# Reshaping a nanobody against an anti-sigma factor antagonist

The surface this nanobody covered on its target, an anti-sigma factor antagonist from Bacillota, was made of two helical stretches and the loop residues beside them. It mixed greasy side chains with small serines and glycines, along with a few charges.

Target sequence: MENGANYKVRGTVLYALMPKEVDHHSSQEMKLGIAEARGKRKVTRLVFDFSKTDFMDSSGIGMILGRYKEMAAVGGEVFVKDASPRVKKILEMSGIYRIVQSWDGQNEERGR

Starting nanobody (VHH, 112 residues): EVQLVESGGGLVQAGGSLRLSCVASGINLGNRLMAWYRQPPGNERDWVATIVDDFTLYADSVKGRFTVSRDNAKNTLYLQMNSLEPEDTATYYCWDAEHFIWGQGTLVTVSS

Every structure and binding outcome here was computed, and none was measured. Residues are numbered sequentially along each chain, not by an antibody scheme.

On the target, one stretch ran from Met56 to Lys69 and the other from about Ile90 to Ile99. At the start, the binder's Leu33 in CDR1 hydrogen-bonded through its backbone to target Ser58. In CDR2, Val52, Phe55 and Leu57 lay along the helix carrying target Gly62 and Leu65. The binder's Tyr37, Trp95, Phe100 and Trp102 gathered around target Met93, while its Trp47 and Thr50 met target Ser94. Each trial made one or two mutations in the parent sequence, meaning the best design up to that point.

Trial 1. The Arg32Ser+Ala35Trp variant had a far lower predicted affinity than the parent sequence. Both positions belong to CDR1, where Arg32 had grazed target Ser58 and Ala35 had grazed target Met93. The variant could not be placed on the target with confidence. A tryptophan may have been too bulky for the alanine's space, but the two mutations were not tested separately.

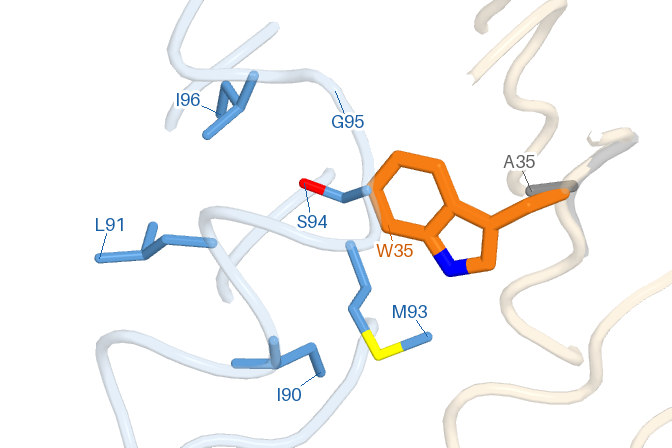
Ala35Trp near target Met93 and Ser94, with the variant laid onto the earlier design's pose, the old side chain in gray, the new one in orange and target residues in blue. Throughout, dashed lines are the polar contacts of just the one model drawn; the text counts only contacts that most of the models share.

Trial 2. With Ala97Asp, the modelled interaction suffered badly. This CDR3 alanine had lightly touched target Ile90, and no reliable pose emerged once it was replaced. A carboxylate is costly to strip of water, and an isoleucine neighbor offers nothing in return, which may explain the result.

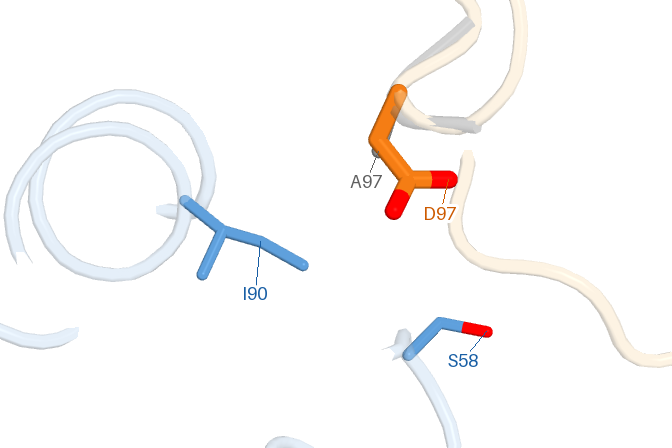
Ala97Asp with target Ser58 and Ile90.

Trial 3. When Arg32Tyr was introduced, predicted binding improved. The tyrosine only brushed target Ser58, as the arginine had, and the binder's Leu57 lost its contact with target Leu65, so the contacts did not explain the gain. Tyr32 was carried forward.

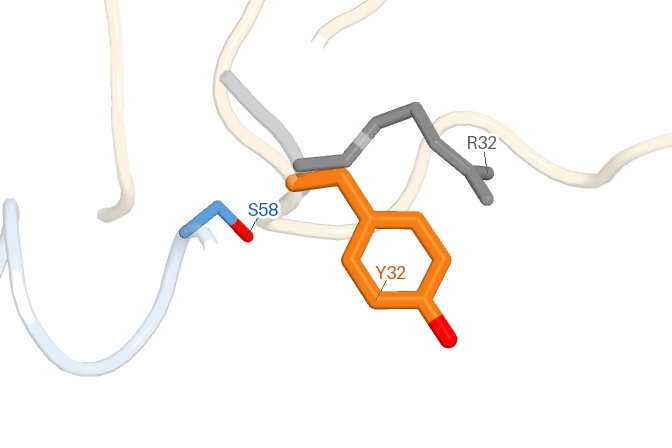
Arg32Tyr beside target Ser58.

Trial 4. Making Asp53Glu+Ala97Met was also predicted to improve binding. Ala97 had no steady contact in the parent sequence, whereas methionine reached target Asp57, Ser58, Ile61 and Ile90. Glu53 in CDR2 merely skimmed target Ser59 and Gly62, much as aspartate had skimmed Gly62. Elsewhere, the binder's Glu98 gained a hydrogen bond to the Ser58 backbone, Phe100 reached Ile90 and Leu57 regained Leu65, though Leu33 stopped packing against Ser58. A flexible, greasy side chain filling space beside the isoleucines is a plausible explanation, but neither mutation was tested alone. Both were kept.

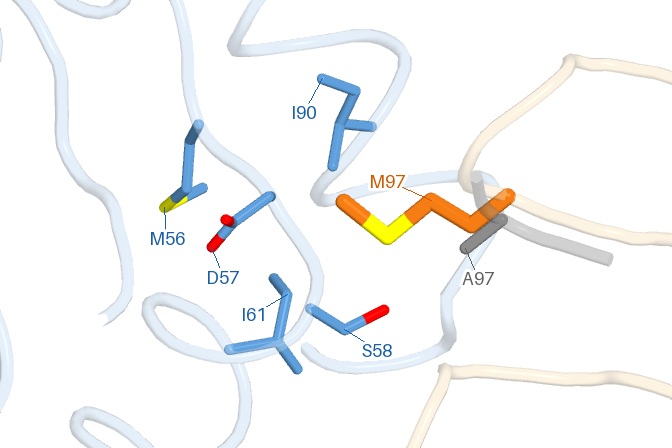
Ala97Met among target Asp57, Ser58, Ile61 and Ile90.

Trial 5. With Ala35Tyr+Phe55Ile in place, the binder was expected to hold the target much more loosely. Ala35 had made no lasting contact, while the Phe55 ring had rested on target Gly62, Leu65 and Gly66. The variant had no dependable pose. As in trial 1, a large ring at position 35 may have caused crowding, although losing the ring at 55 could also have mattered.

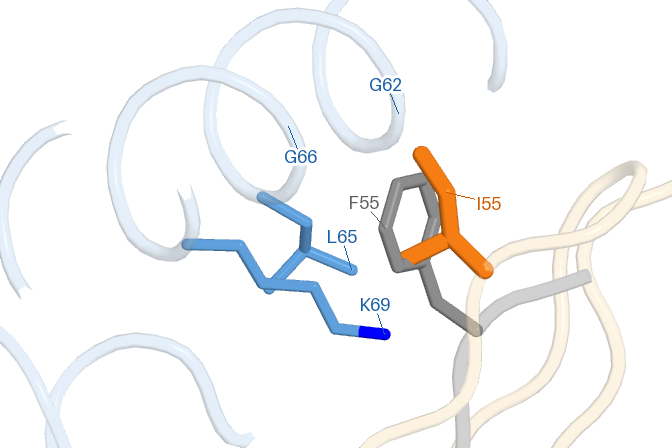
Phe55Ile with target Gly62, Leu65, Gly66 and Lys69.

Trial 6. Phe55Tyr+Phe100Asp was neutral for predicted binding. Tyrosine kept the phenylalanine's contacts with target Gly62, Leu65 and Gly66 and added Lys69. In CDR3, Phe100 had lain against target Lys89, Ile90 and Met93, but aspartate only grazed Lys89. That ring therefore seemed dispensable, at least alongside Tyr55. The parent sequence was retained.

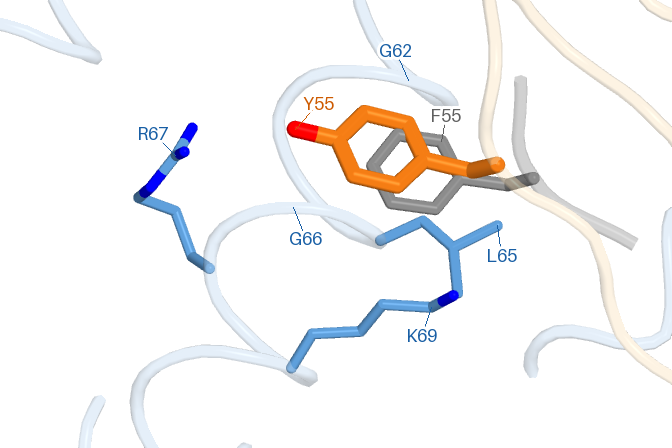
Phe55Tyr with target Gly62, Leu65, Gly66 and Lys69.

Trial 7. For Phe55Trp+Trp95Met, computed affinity was far lower. Tryptophan at 55 traded target Gly62 for Lys69, and methionine at 95 in CDR3 still touched target Met93. The binder's Leu33 lost its backbone hydrogen bond to Ser58, and its Met97 left target Asp57 and Ile90. Leu33 did gain packing against Ser58 and Ile90, and Trp47 a hydrogen bond to the Ser94 backbone. The binder appeared to have settled differently, and either mutation could have been responsible.

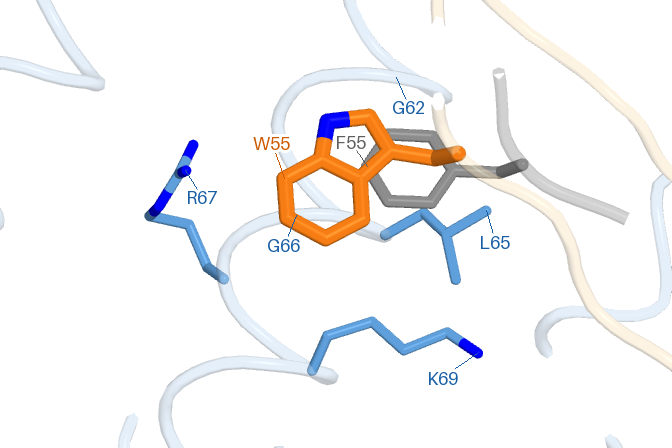
Phe55Trp with target Gly62, Leu65, Gly66 and Lys69.

Trial 8. The modelled interaction of the Thr50Gln+Ala59Trp variant suffered greatly. In CDR2, glutamine preserved the threonine's packing and hydrogen bond at target Ser94, and tryptophan reached target Arg98, where alanine had had no steady partner. However, the binder's Leu57 came off target Leu65 and its Phe100 came off Ile90. The added bulk at one or both positions may have disturbed the surrounding fit.

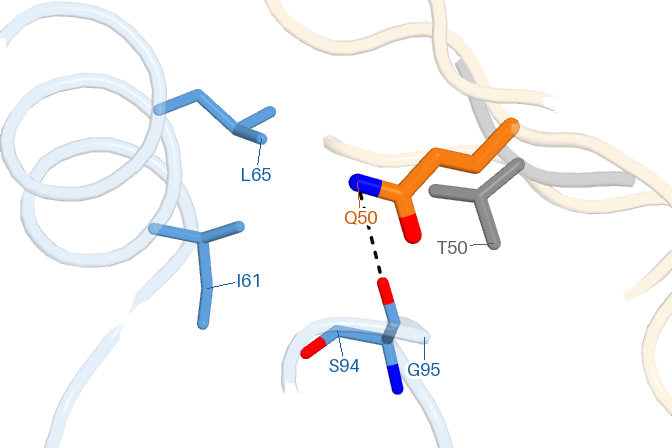
Thr50Gln with target Ile61, Leu65, Ser94 and Gly95.

Trial 9. When Trp95Phe was introduced alone, predicted binding was sharply weakened. The smaller ring still lay against target Met93, yet the binder's Leu33 again lost its backbone hydrogen bond to Ser58. This suggested that the full indole did more than touch Met93, perhaps holding the binder at the angle that this bond required.

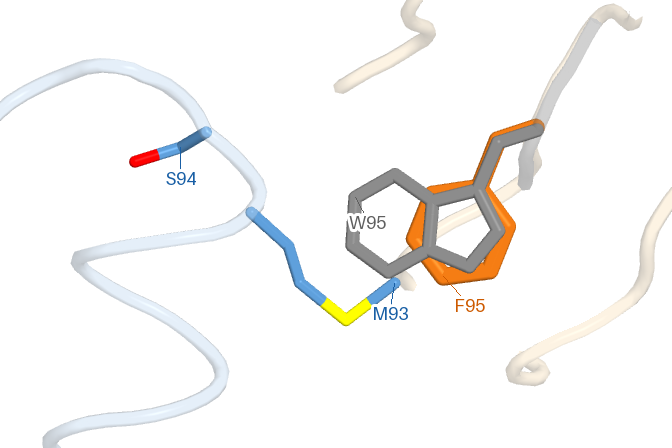
Trp95Phe beside target Met93 and Ser94.

Trial 10. Making Leu57Gln was predicted to compromise binding. Glutamine touched target Leu65 and Ile99 just as leucine had. The binder even gained a salt bridge from Glu53 to target Lys31 and a hydrogen bond from its Thr56 backbone to target Lys69. These apparently did not repay the cost of setting a polar amide against two greasy side chains.

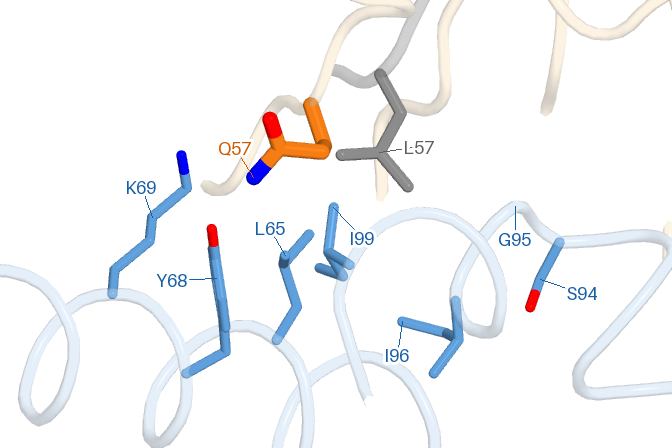
Leu57Gln with target Leu65, Lys69 and Ile99.

Trial 11. With Trp95Tyr in place, the binder was modelled as binding far more loosely. Tyrosine kept the contact with target Met93, but the binder's Leu33 once more lost its backbone bond to Ser58 and packed against that residue instead. Met97 shifted from target Asp57 toward Met93 and Ser94, and Phe100 left Ile90. As with phenylalanine, a single ring seemed unable to provide the indole's support.

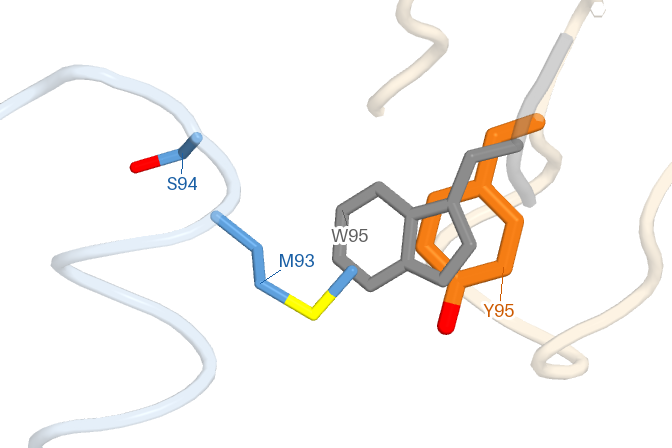
Trp95Tyr beside target Met93 and Ser94.

Trial 12. Phe55Tyr on its own had a neutral predicted effect. The ring again covered target Gly62, Leu65 and Gly66 and extended to Lys69. Glycines leave a flat patch on a helix, which probably suited either ring equally. Together with trial 6, this also indicated that Phe100Asp had cost little. The parent sequence kept Phe55.

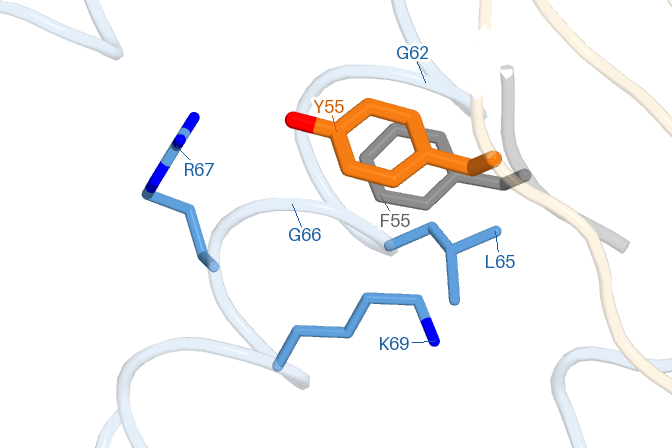
Phe55Tyr with target Gly62, Leu65, Gly66 and Lys69.

Trial 13. The Tyr32Asn+Val52Thr variant showed much lower predicted affinity. Asparagine gave up the tyrosine's faint touch on target Ser58. Val52 had packed against Ser58 in the parent sequence, but threonine only brushed Leu65. The binder also lost the Leu33 backbone bond and the contact between its Leu57 and target Leu65. Threonine is shaped like valine, so its hydroxyl may have been unwelcome here, though the asparagine could share the blame.

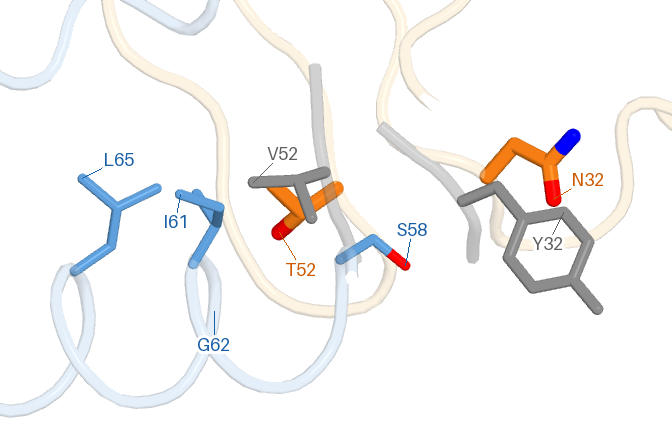
Val52Thr and Tyr32Asn with target Ser58, Ile61, Gly62 and Leu65.

Trial 14. With Tyr32Lys+Met97Leu, the computed interaction suffered severely. Lysine grazed target Ser58 just as tyrosine had. Leucine, however, abandoned the methionine's place against target Asp57, Ser58, Ile61 and Ile90 and lay on Met93 and Ser94. The binder's Phe100 lost Ile90 and its Trp102 lost Met93, while Leu33 picked up Ser58 and Ile90. The contacts pointed toward position 97, where a shorter, branched side chain may not have reached the same space.

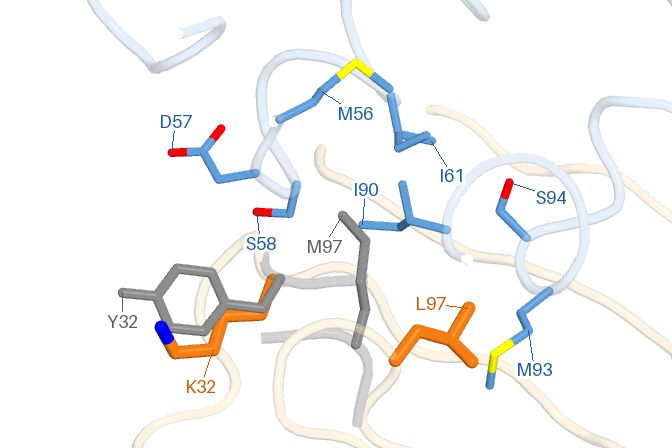
Met97Leu and Tyr32Lys with target Asp57, Ser58, Ile61, Ile90, Met93 and Ser94.

Trial 15. When Leu57Val was introduced, predicted binding was essentially unchanged. Valine held on to target Leu65 but no longer reached Ile99. The binder's Asp46 gained a salt bridge to target Arg98, its Thr56 backbone bonded to Lys69, and its Glu98 was no longer close to the like-charged target Asp57. Set beside the glutamine result, this suggested that nonpolar character mattered more than length. Leu57 stayed in the parent sequence.

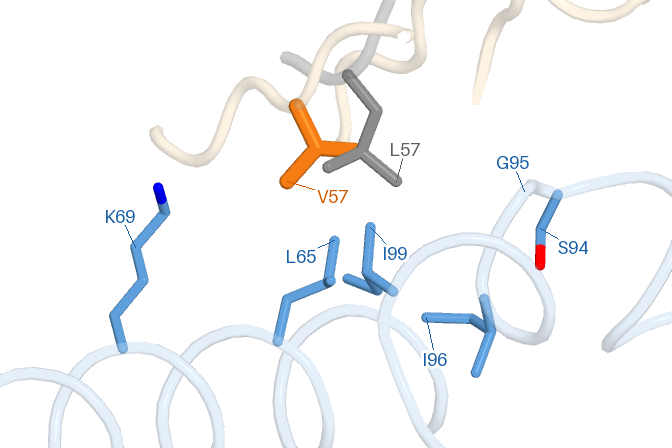
Leu57Val with target Leu65, Lys69 and Ile99.

Trial 16. Making Leu33Arg+Phe55Leu was predicted to compromise binding heavily. Arginine still hydrogen-bonded to target Ser58, but it lay against Ser58 and Ser59 and gave up the leucine's packing on Ile61 and Ser94. Leucine at 55 kept Leu65 and lost both glycines. The binder's Val52 also left Ser58, and Met97 shifted from target Asp57 toward Ser94. Each mutation removed snug packing, so both may have contributed.

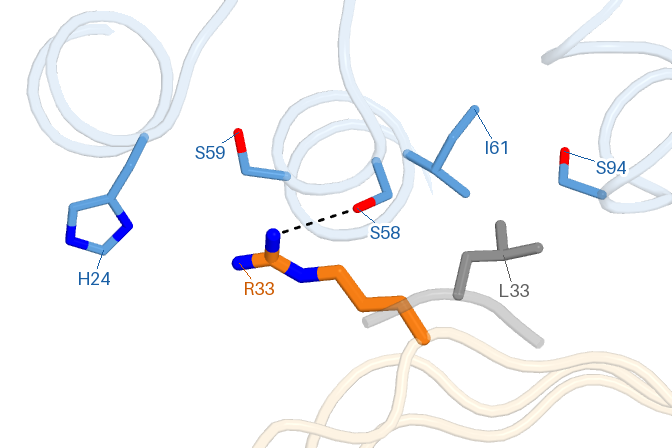
Leu33Arg with target Ser58, Ser59, Ile61 and Ser94.

Trial 17. Once Tyr32Lys+Glu98Asp was adopted, the binder was expected to bind more tightly. Lysine still only grazed target Ser58. Like the glutamate before it, Asp98 in CDR3 hydrogen-bonded to Ser58, including its backbone, while sitting near the negative charge of target Asp57. The binder's Leu33 regained packing on Ser58, while Phe55 lost Gly62 and Phe100 lost Ile90. These small shifts did not explain the gain or show which mutation produced it. Both were carried forward, and the tolerance of Lys32 made Met97Leu the likelier cause of the drop in trial 14.

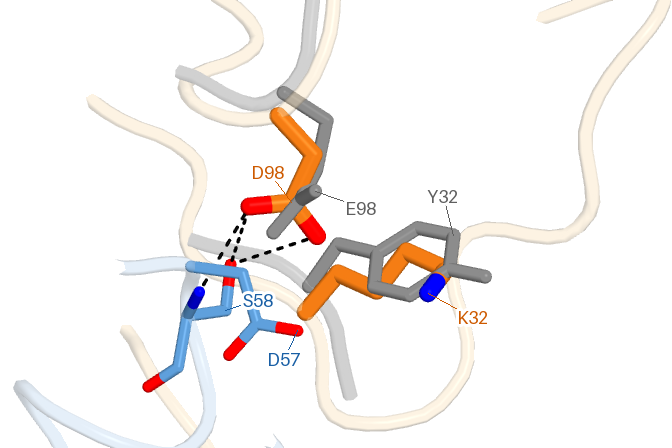
Glu98Asp and Tyr32Lys with target Asp57 and Ser58.

Trial 18. Leu33Pro+Met97Asp was highly unfavorable for predicted binding. Leu33 had packed against target Ser58, Ile61 and Ser94, and Met97 against Asp57, Ser58, Ile61 and Ile90. No trustworthy pose was found without them. Proline has no backbone NH to donate and restricts a loop's shape, while aspartate at 97 had already fared badly alone, so either might have been enough.

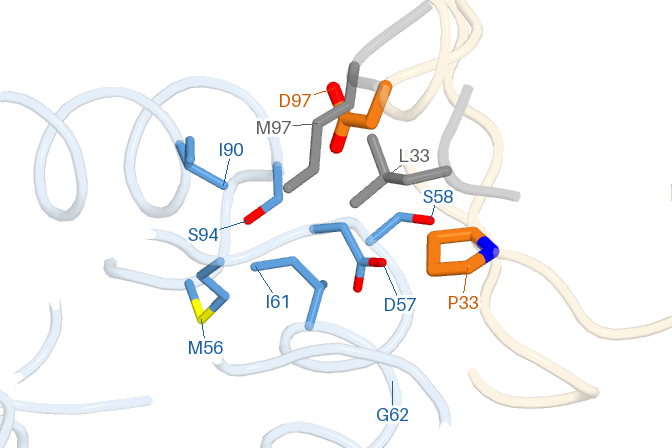
Met97Asp and Leu33Pro with target Asp57, Ser58, Ile61, Ile90 and Ser94.

Trial 19. The Phe55Gln+Leu57Tyr variant had lower predicted affinity than the parent sequence. Glutamine kept target Leu65 and hydrogen-bonded to the Gly62 backbone, but lost the ring's contacts with Gly66 and Lys69. Tyrosine retained Leu65 and Ile99, spread onto Ser94, Gly95 and Ile96, and bonded to the Ser94 backbone. Target Arg98 switched its salt bridge from the binder's Asp60 to Asp46, and the binder's Asp98 lost its bond to the Ser58 backbone. The new contacts apparently did not offset the losses, though the share of each mutation was unresolved.

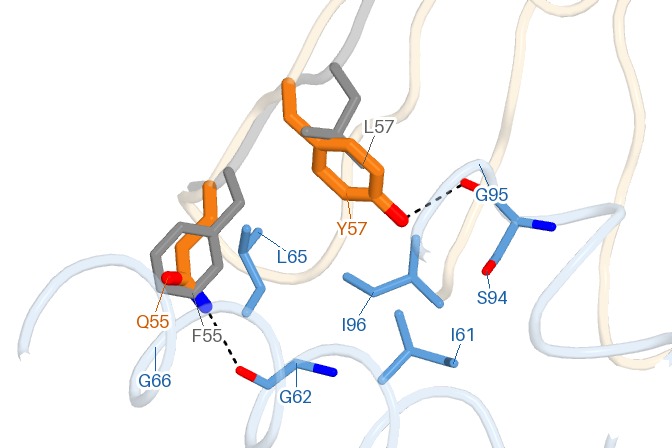
Leu57Tyr and Phe55Gln with target Gly62, Leu65, Gly66, Ser94, Gly95 and Ile96.

The best design overall came from trial 17 and differed from the start by Arg32Lys+Asp53Glu+Ala97Met+Glu98Asp. Its predicted binding was far better than the starting nanobody's, and its interface was modelled with confidence.

Final sequence: EVQLVESGGGLVQAGGSLRLSCVASGINLGNKLMAWYRQPPGNERDWVATIVEDFTLYADSVKGRFTVSRDNAKNTLYLQMNSLEPEDTATYYCWDMDHFIWGQGTLVTVSS

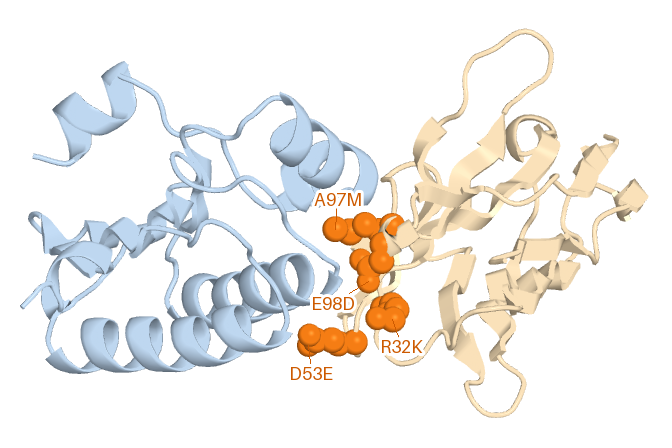
The whole final complex, with the target in pale blue, the binder in pale orange and the side chains that differ from the start as orange spheres.

So what did this target want from a binder? Around target Ser58, Ile61 and Ile90, the predictions favored leucine at binder position 33, methionine at 97 and a hydrogen-bonding aspartate at 98. Against target Met93 they favored tryptophan at 95, since every replacement kept that contact yet lost the Leu33 backbone bond to Ser58. The binder's Tyr37 and Thr50 bonded to the backbones of target Met93 and Ser94, Trp102 lay against Met93, and Trp47 and Asp60 engaged target Arg98. Of these supporting residues, only Thr50 was ever varied.

Along the target helix from Gly62 to Lys69, the predictions favored phenylalanine or tyrosine at binder position 55 and a nonpolar leucine or valine at 57, with valine retained at 52. Position 32 accepted tyrosine or lysine, and position 100 could do without its ring.

The clearest things to avoid, by these predictions, were a smaller side chain at 95, aspartate at 97 and glutamine at 57. Leucine at 97, large rings at 35, arginine or proline at 33, threonine at 52 and extra bulk at 50 or 59 also appeared only in poorer designs, though always with a second mutation. Extra contacts often came with weaker predicted binding, and the predictions favored keeping the fit around target Ser58 and Met93 intact.